# A minibinder against a TetR-family regulator

## The target surface

The surface covered by the binder was mostly helical, a stretch of hydrophobic side chains interrupted by an aspartate and bordered by lysines and serines. It belonged to a putative TetR-family transcriptional regulator from Bacillales.

Target sequence: MTRENIKRTAVRQFNELGYEGVKMAHIAKELGIRKQSLSYHFSTKKDLLMEVYPEIVEEEVAFINDFFESRKHLPAKNLIYDFLKETQVRFHAMPNVAFLQAMSFKAPAEVSDFISAQYLMFLHALKSRVALVFKESDITCPPEKCAIAFITLFDGLNIQLVYENKQSFERSLEISFDIFWRGLKAKT

Starting binder: GVSIAMLFYLFYLASFGVDTDKIARIFEDFFDRSDEDMNRFFYHRLRWYLEFAQELYASGELTDPGERRNTRAFIRFLKRVIRHLKRRLGL

All structures and binding effects described here were computed, not measured.

The binder had 91 residues and met the target mainly through helices 1 and 3. Every residue numbered above 100 below is the target's, and the rest are the binder's. Each mutant carried one substitution and was compared with the template, the best design up to that point.

## The loop and the middle of helix 3

We begin with L62Q, in a binder loop where leucine rested against the target's P142. Predicted affinity was lower. Glutamine only grazed P142 and K145, which suggested that a polar amide was a poor partner for the nonpolar proline ring.

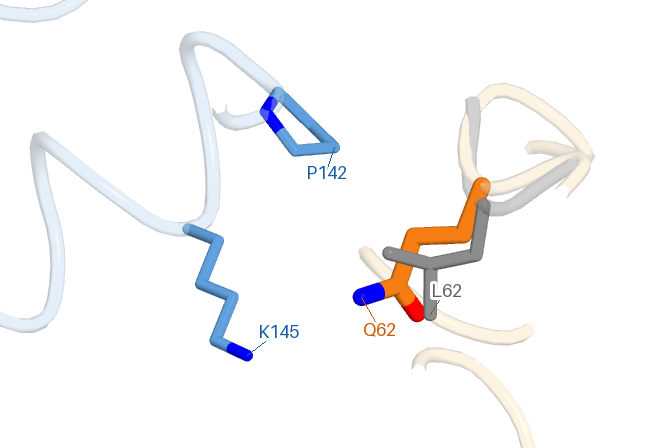
L62Q beside P142 and K145, with the old side chain gray, the new one orange and target residues blue. Dashes in these pictures mark polar contacts in a single prediction; some don't hold up in repeat predictions, and the text doesn't count them.

Y49E replaced a helix 3 tyrosine that lay against I148, I151 and T152 and hydrogen-bonded to D155 and the I151 backbone. Computed binding went down. Glutamate hardly reached I148 and T152, and the binder's H44 and R45 each lost a hydrogen bond. Removing the ring and placing a negative charge near D155 probably both hurt.

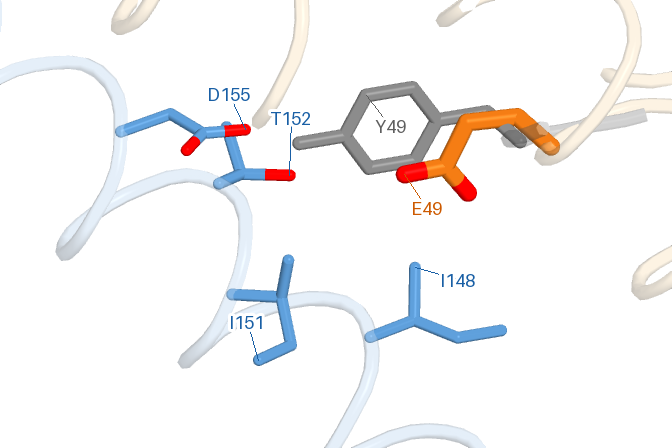
Y49E with target residues I148, I151, T152 and D155.

Y49I exchanged the same tyrosine, with its packing and hydrogen bonds, for a branched hydrocarbon. The modelled interaction got weaker. Isoleucine touched only T152, so hydrophobicity alone apparently could not replace the reach of the ring and its hydroxyl.

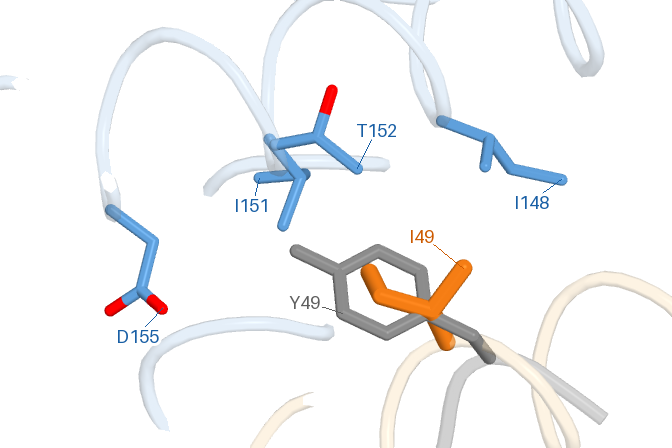
Y49I among the target's I148, I151, T152 and D155.

## The rims near K145 and S112

On helix 1, F16Y added a hydroxyl to a phenylalanine that leaned on the target's K145. It was predicted to be tolerated, and the template stayed. Tyrosine merely brushed A149 and L184, and the hydroxyl seemed to find no useful partner.

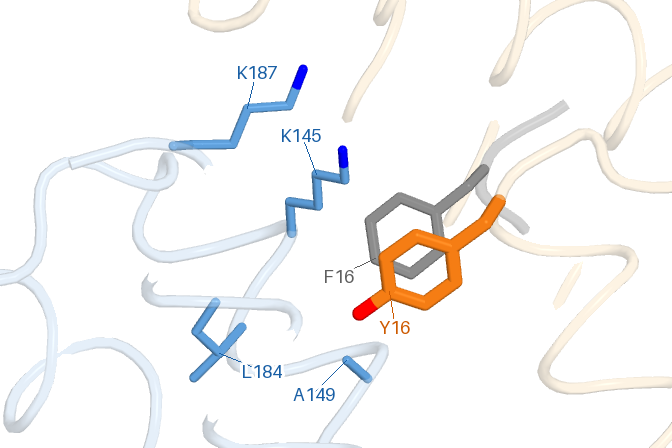
F16Y near target residues K145, A149, L184 and K187.

R40T shortened a helix 3 arginine that skimmed A109 and S112. Predicted affinity hardly moved. Threonine kept a faint contact with S112, and although the binder's E67 lost its salt bridge to K145, position 40 appeared to contribute little.

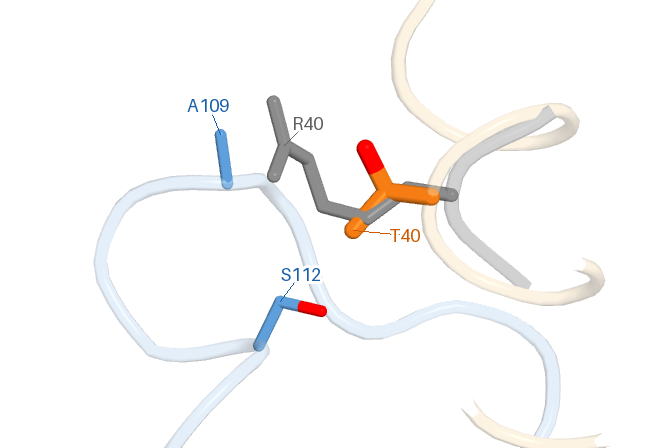
R40T opposite the target's A109 and S112.

S15L enlarged a helix 1 serine that scarcely reached K145. Computed binding went up, and this mutant became the template. Leucine settled against K145, I148 and A149, probably covering nonpolar surface that serine had left open, including the lysine's hydrocarbon stem. Elsewhere, the binder's E61 gained a hydrogen bond to the E144 backbone, while W48 lost one to S116.

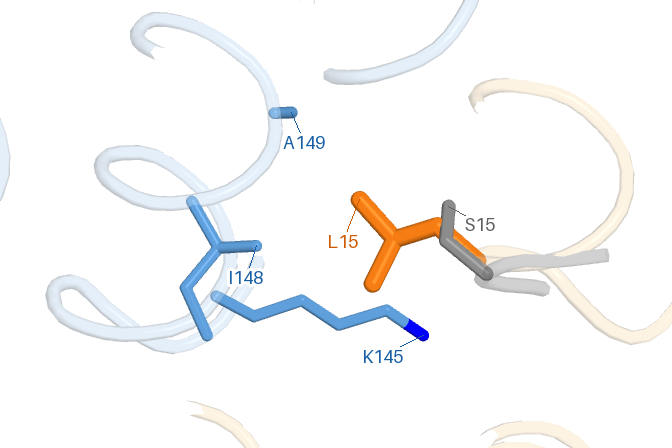
S15L with target residues K145, I148 and A149.

F16D put a carboxylate in place of the ring that now lay against K145 and K187. It was predicted to impair binding. Aspartate formed salt bridges with both lysines, but exposed ion pairs compete with water, and these presumably repaid less than the ring had provided.

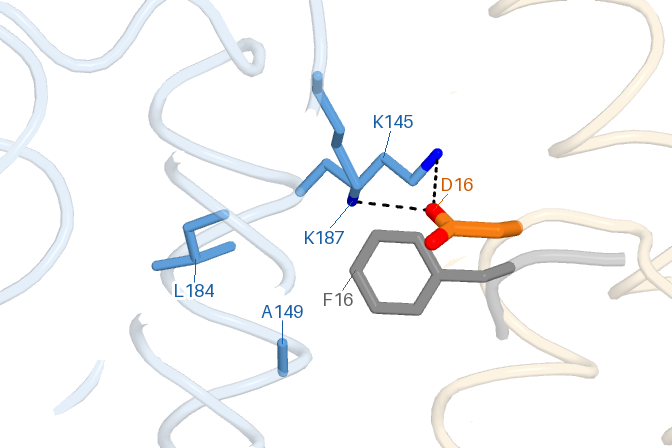
F16D beside the target's K145, A149, L184 and K187.

F16V traded that same ring between the lysines for a small hydrophobic group. Predicted affinity was lower. Valine made no lasting target contact, and the binder's Y49 lost its contacts with I148 and the I151 backbone. Taken together, the substitutions at position 16 suggested a preference for a large aromatic side chain.

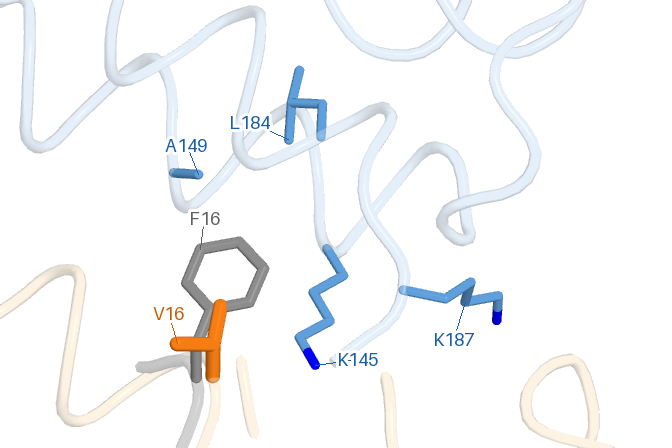
F16V with target residues K145, A149, L184 and K187.

## The beginning of helix 1

F8T removed a ring that spanned the target's T152, D155, G156 and I159. Computed binding was about the same, and phenylalanine stayed. Threonine touched only T152, while the binder's R45 and W48 gained hydrogen bonds to the S104 backbone and S116, respectively. Those may have offset the lost packing.

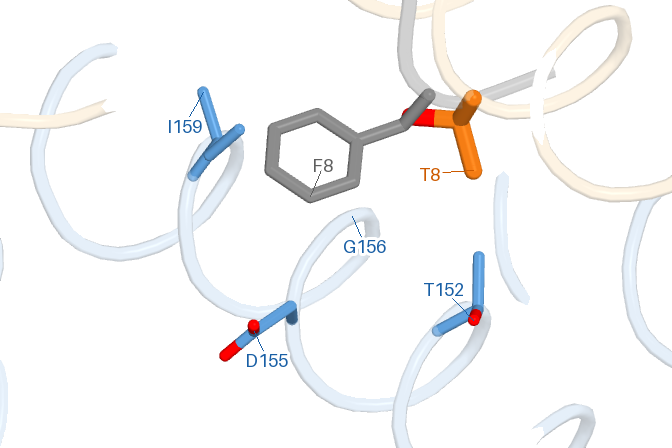
F8T facing the target's T152, D155, G156 and I159.

I4P replaced an isoleucine that rested on I159. The modelled interaction got stronger, and proline joined L15 in the template. It kept the I159 contact, while the binder's A5 now met Q160, M38 met Y163, and Y49 hydrogen-bonded to the T152 backbone. E61 lost both its hydrogen bond and its like-charge approach to E144. Proline often suits a helix's first turn, and may have adjusted how the binder sat.

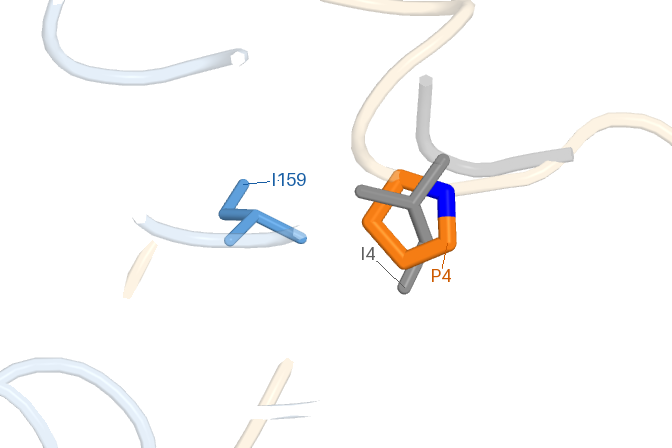
I4P next to target residue I159.

Next door, A5M lengthened the alanine that touched Q160. It was predicted to be damaging. Methionine lay against G156 instead, while the binder's H44 lost its contacts with D113, and Y49 its contact with I148. The extra bulk may have shifted a closely fitted helix.

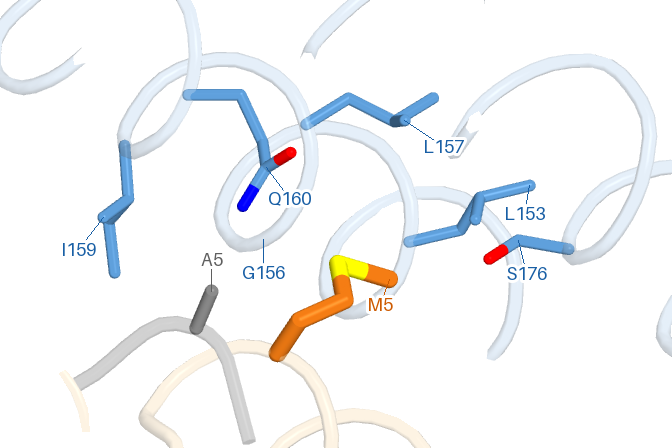
A5M amid target residues including G156, I159 and Q160.

## The flanks of helices 1 and 3

E36D shortened a helix 3 glutamate that only brushed the target's A109. Predicted affinity was essentially unchanged. Aspartate had no persistent contact, as would fit a peripheral position, and was not carried forward.

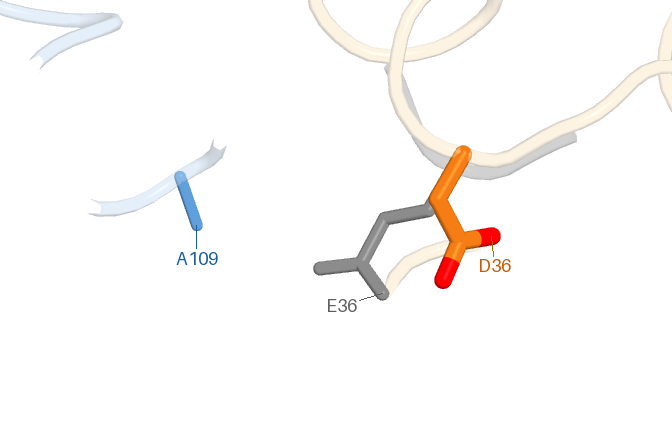
E36D near the target's A109.

Y9F took the hydroxyl from a helix 1 tyrosine that hydrogen-bonded to Q160 and touched S176. Computed binding held level, leaving the template as it was. Phenylalanine met I179 instead, perhaps trading a polar contact for a nonpolar one of similar worth.

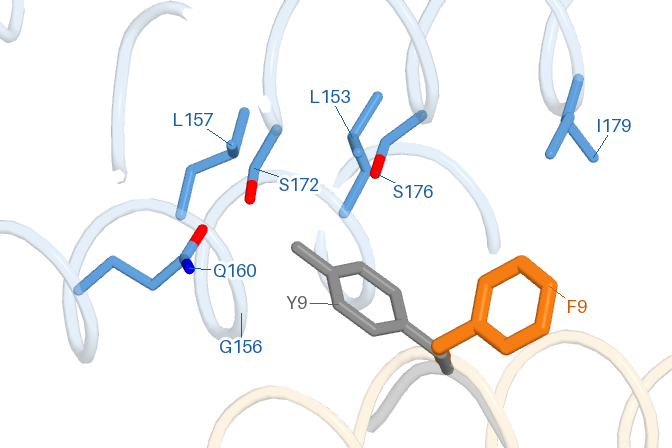
Y9F with target residues including Q160, S176 and I179.

H44N altered a helix 3 histidine that hydrogen-bonded to S112 and D113 and lay against D113 and S116. It was predicted to be tolerated, though it was not adopted. Asparagine only grazed the serines, so the histidine's bonds may have been worth little more than bonds to water.

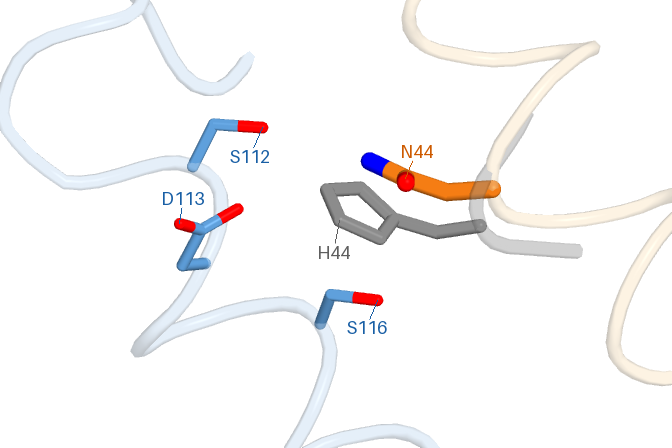
H44N opposite the target's S112, D113 and S116.

## Along helix 3

F52Q replaced a phenylalanine lying against the target's H124, K127 and I148. Predicted affinity was higher, and the substitution entered the template. Glutamine gave up H124 but still packed against K127 and I148, and it added a hydrogen bond to K127. Its methylenes and amide probably suited this partly polar edge better than a ring did.

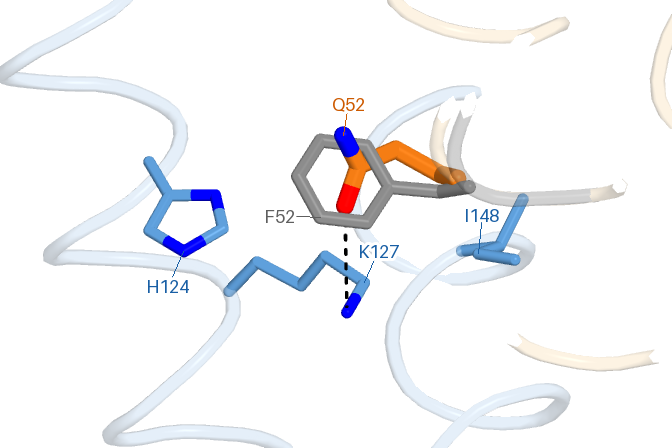
F52Q with target residues H124, K127 and I148.

D37I changed an aspartate that touched P108 in a target loop. The modelled interaction was about as strong as before, and aspartate stayed. Isoleucine spread across K106, A107 and P108, but the binder's R40 and F41 lost contact with S112 and S104, respectively, possibly cancelling the gain.

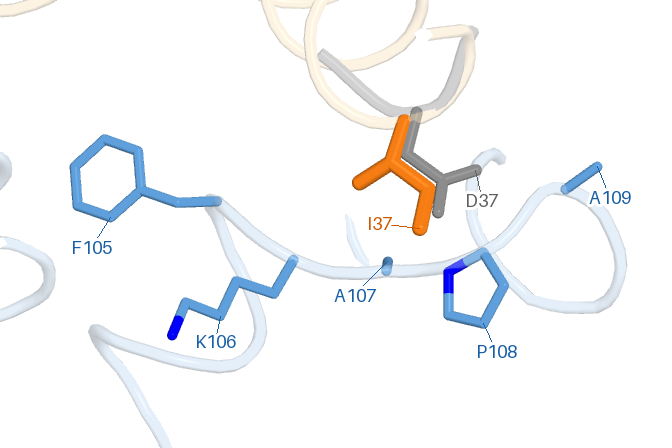
D37I alongside target residues F105 to A109.

H44N was also made in the Q52 template, where histidine still hydrogen-bonded to S112 and D113 and touched S116. Computed binding again showed no clear change, and histidine remained. This time asparagine bonded to D113 and rested on S116. Similar outcomes from different contacts suggested that the exact network mattered little.

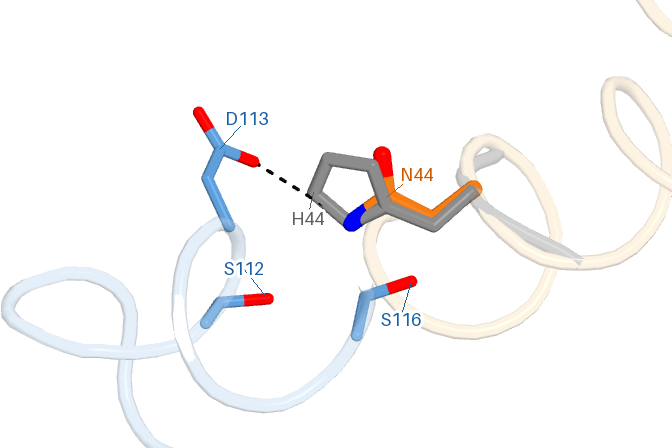
H44N with target residues S112, D113 and S116.

## The whole interface

The best design overall carried I4P/S15L/F52Q, and its predicted binding was far better than that of the start, with a confidently modelled interface.

Final binder: GVSPAMLFYLFYLALFGVDTDKIARIFEDFFDRSDEDMNRFFYHRLRWYLEQAQELYASGELTDPGERRNTRAFIRFLKRVIRHLKRRLGL

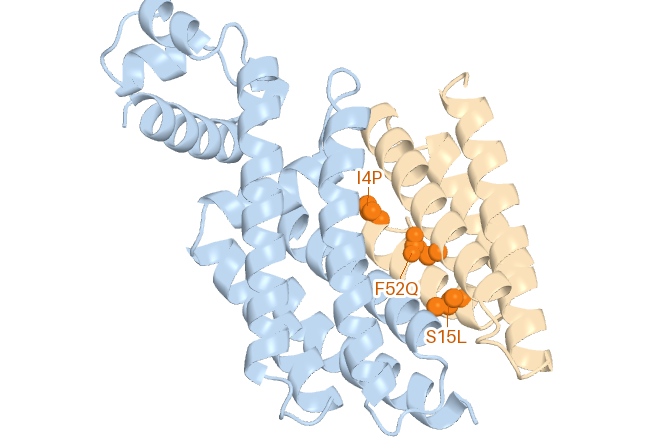
The final complex, with the target pale blue, the binder pale orange and the side chains of I4P/S15L/F52Q as orange spheres.

So what did this target want from a binder? In the models, helix 3 supplied the core. The binder's Y49 combined packing with hydrogen bonds, W48 covered L120, L123 and I151, and R45 paired with D155. On helix 1, F11 and Y12 covered T152, A149 and F180. Of these binder positions only 49 was varied, and there the predictions favored tyrosine over glutamate or isoleucine.

Around that core, they favored leucine at 15 against K145, I148 and A149, an aromatic ring at 16, and leucine at 62 against P142. They also preferred proline at 4, a small residue at 5, and glutamine at 52 to partner K127. Positions 8, 9, 36, 37, 40 and 44 accepted the substitutions tried without predicted gain.

The predictions argued against bulk at 5, a polar amide at 62, and a short side chain at 16, even one that formed salt bridges with the target's lysines.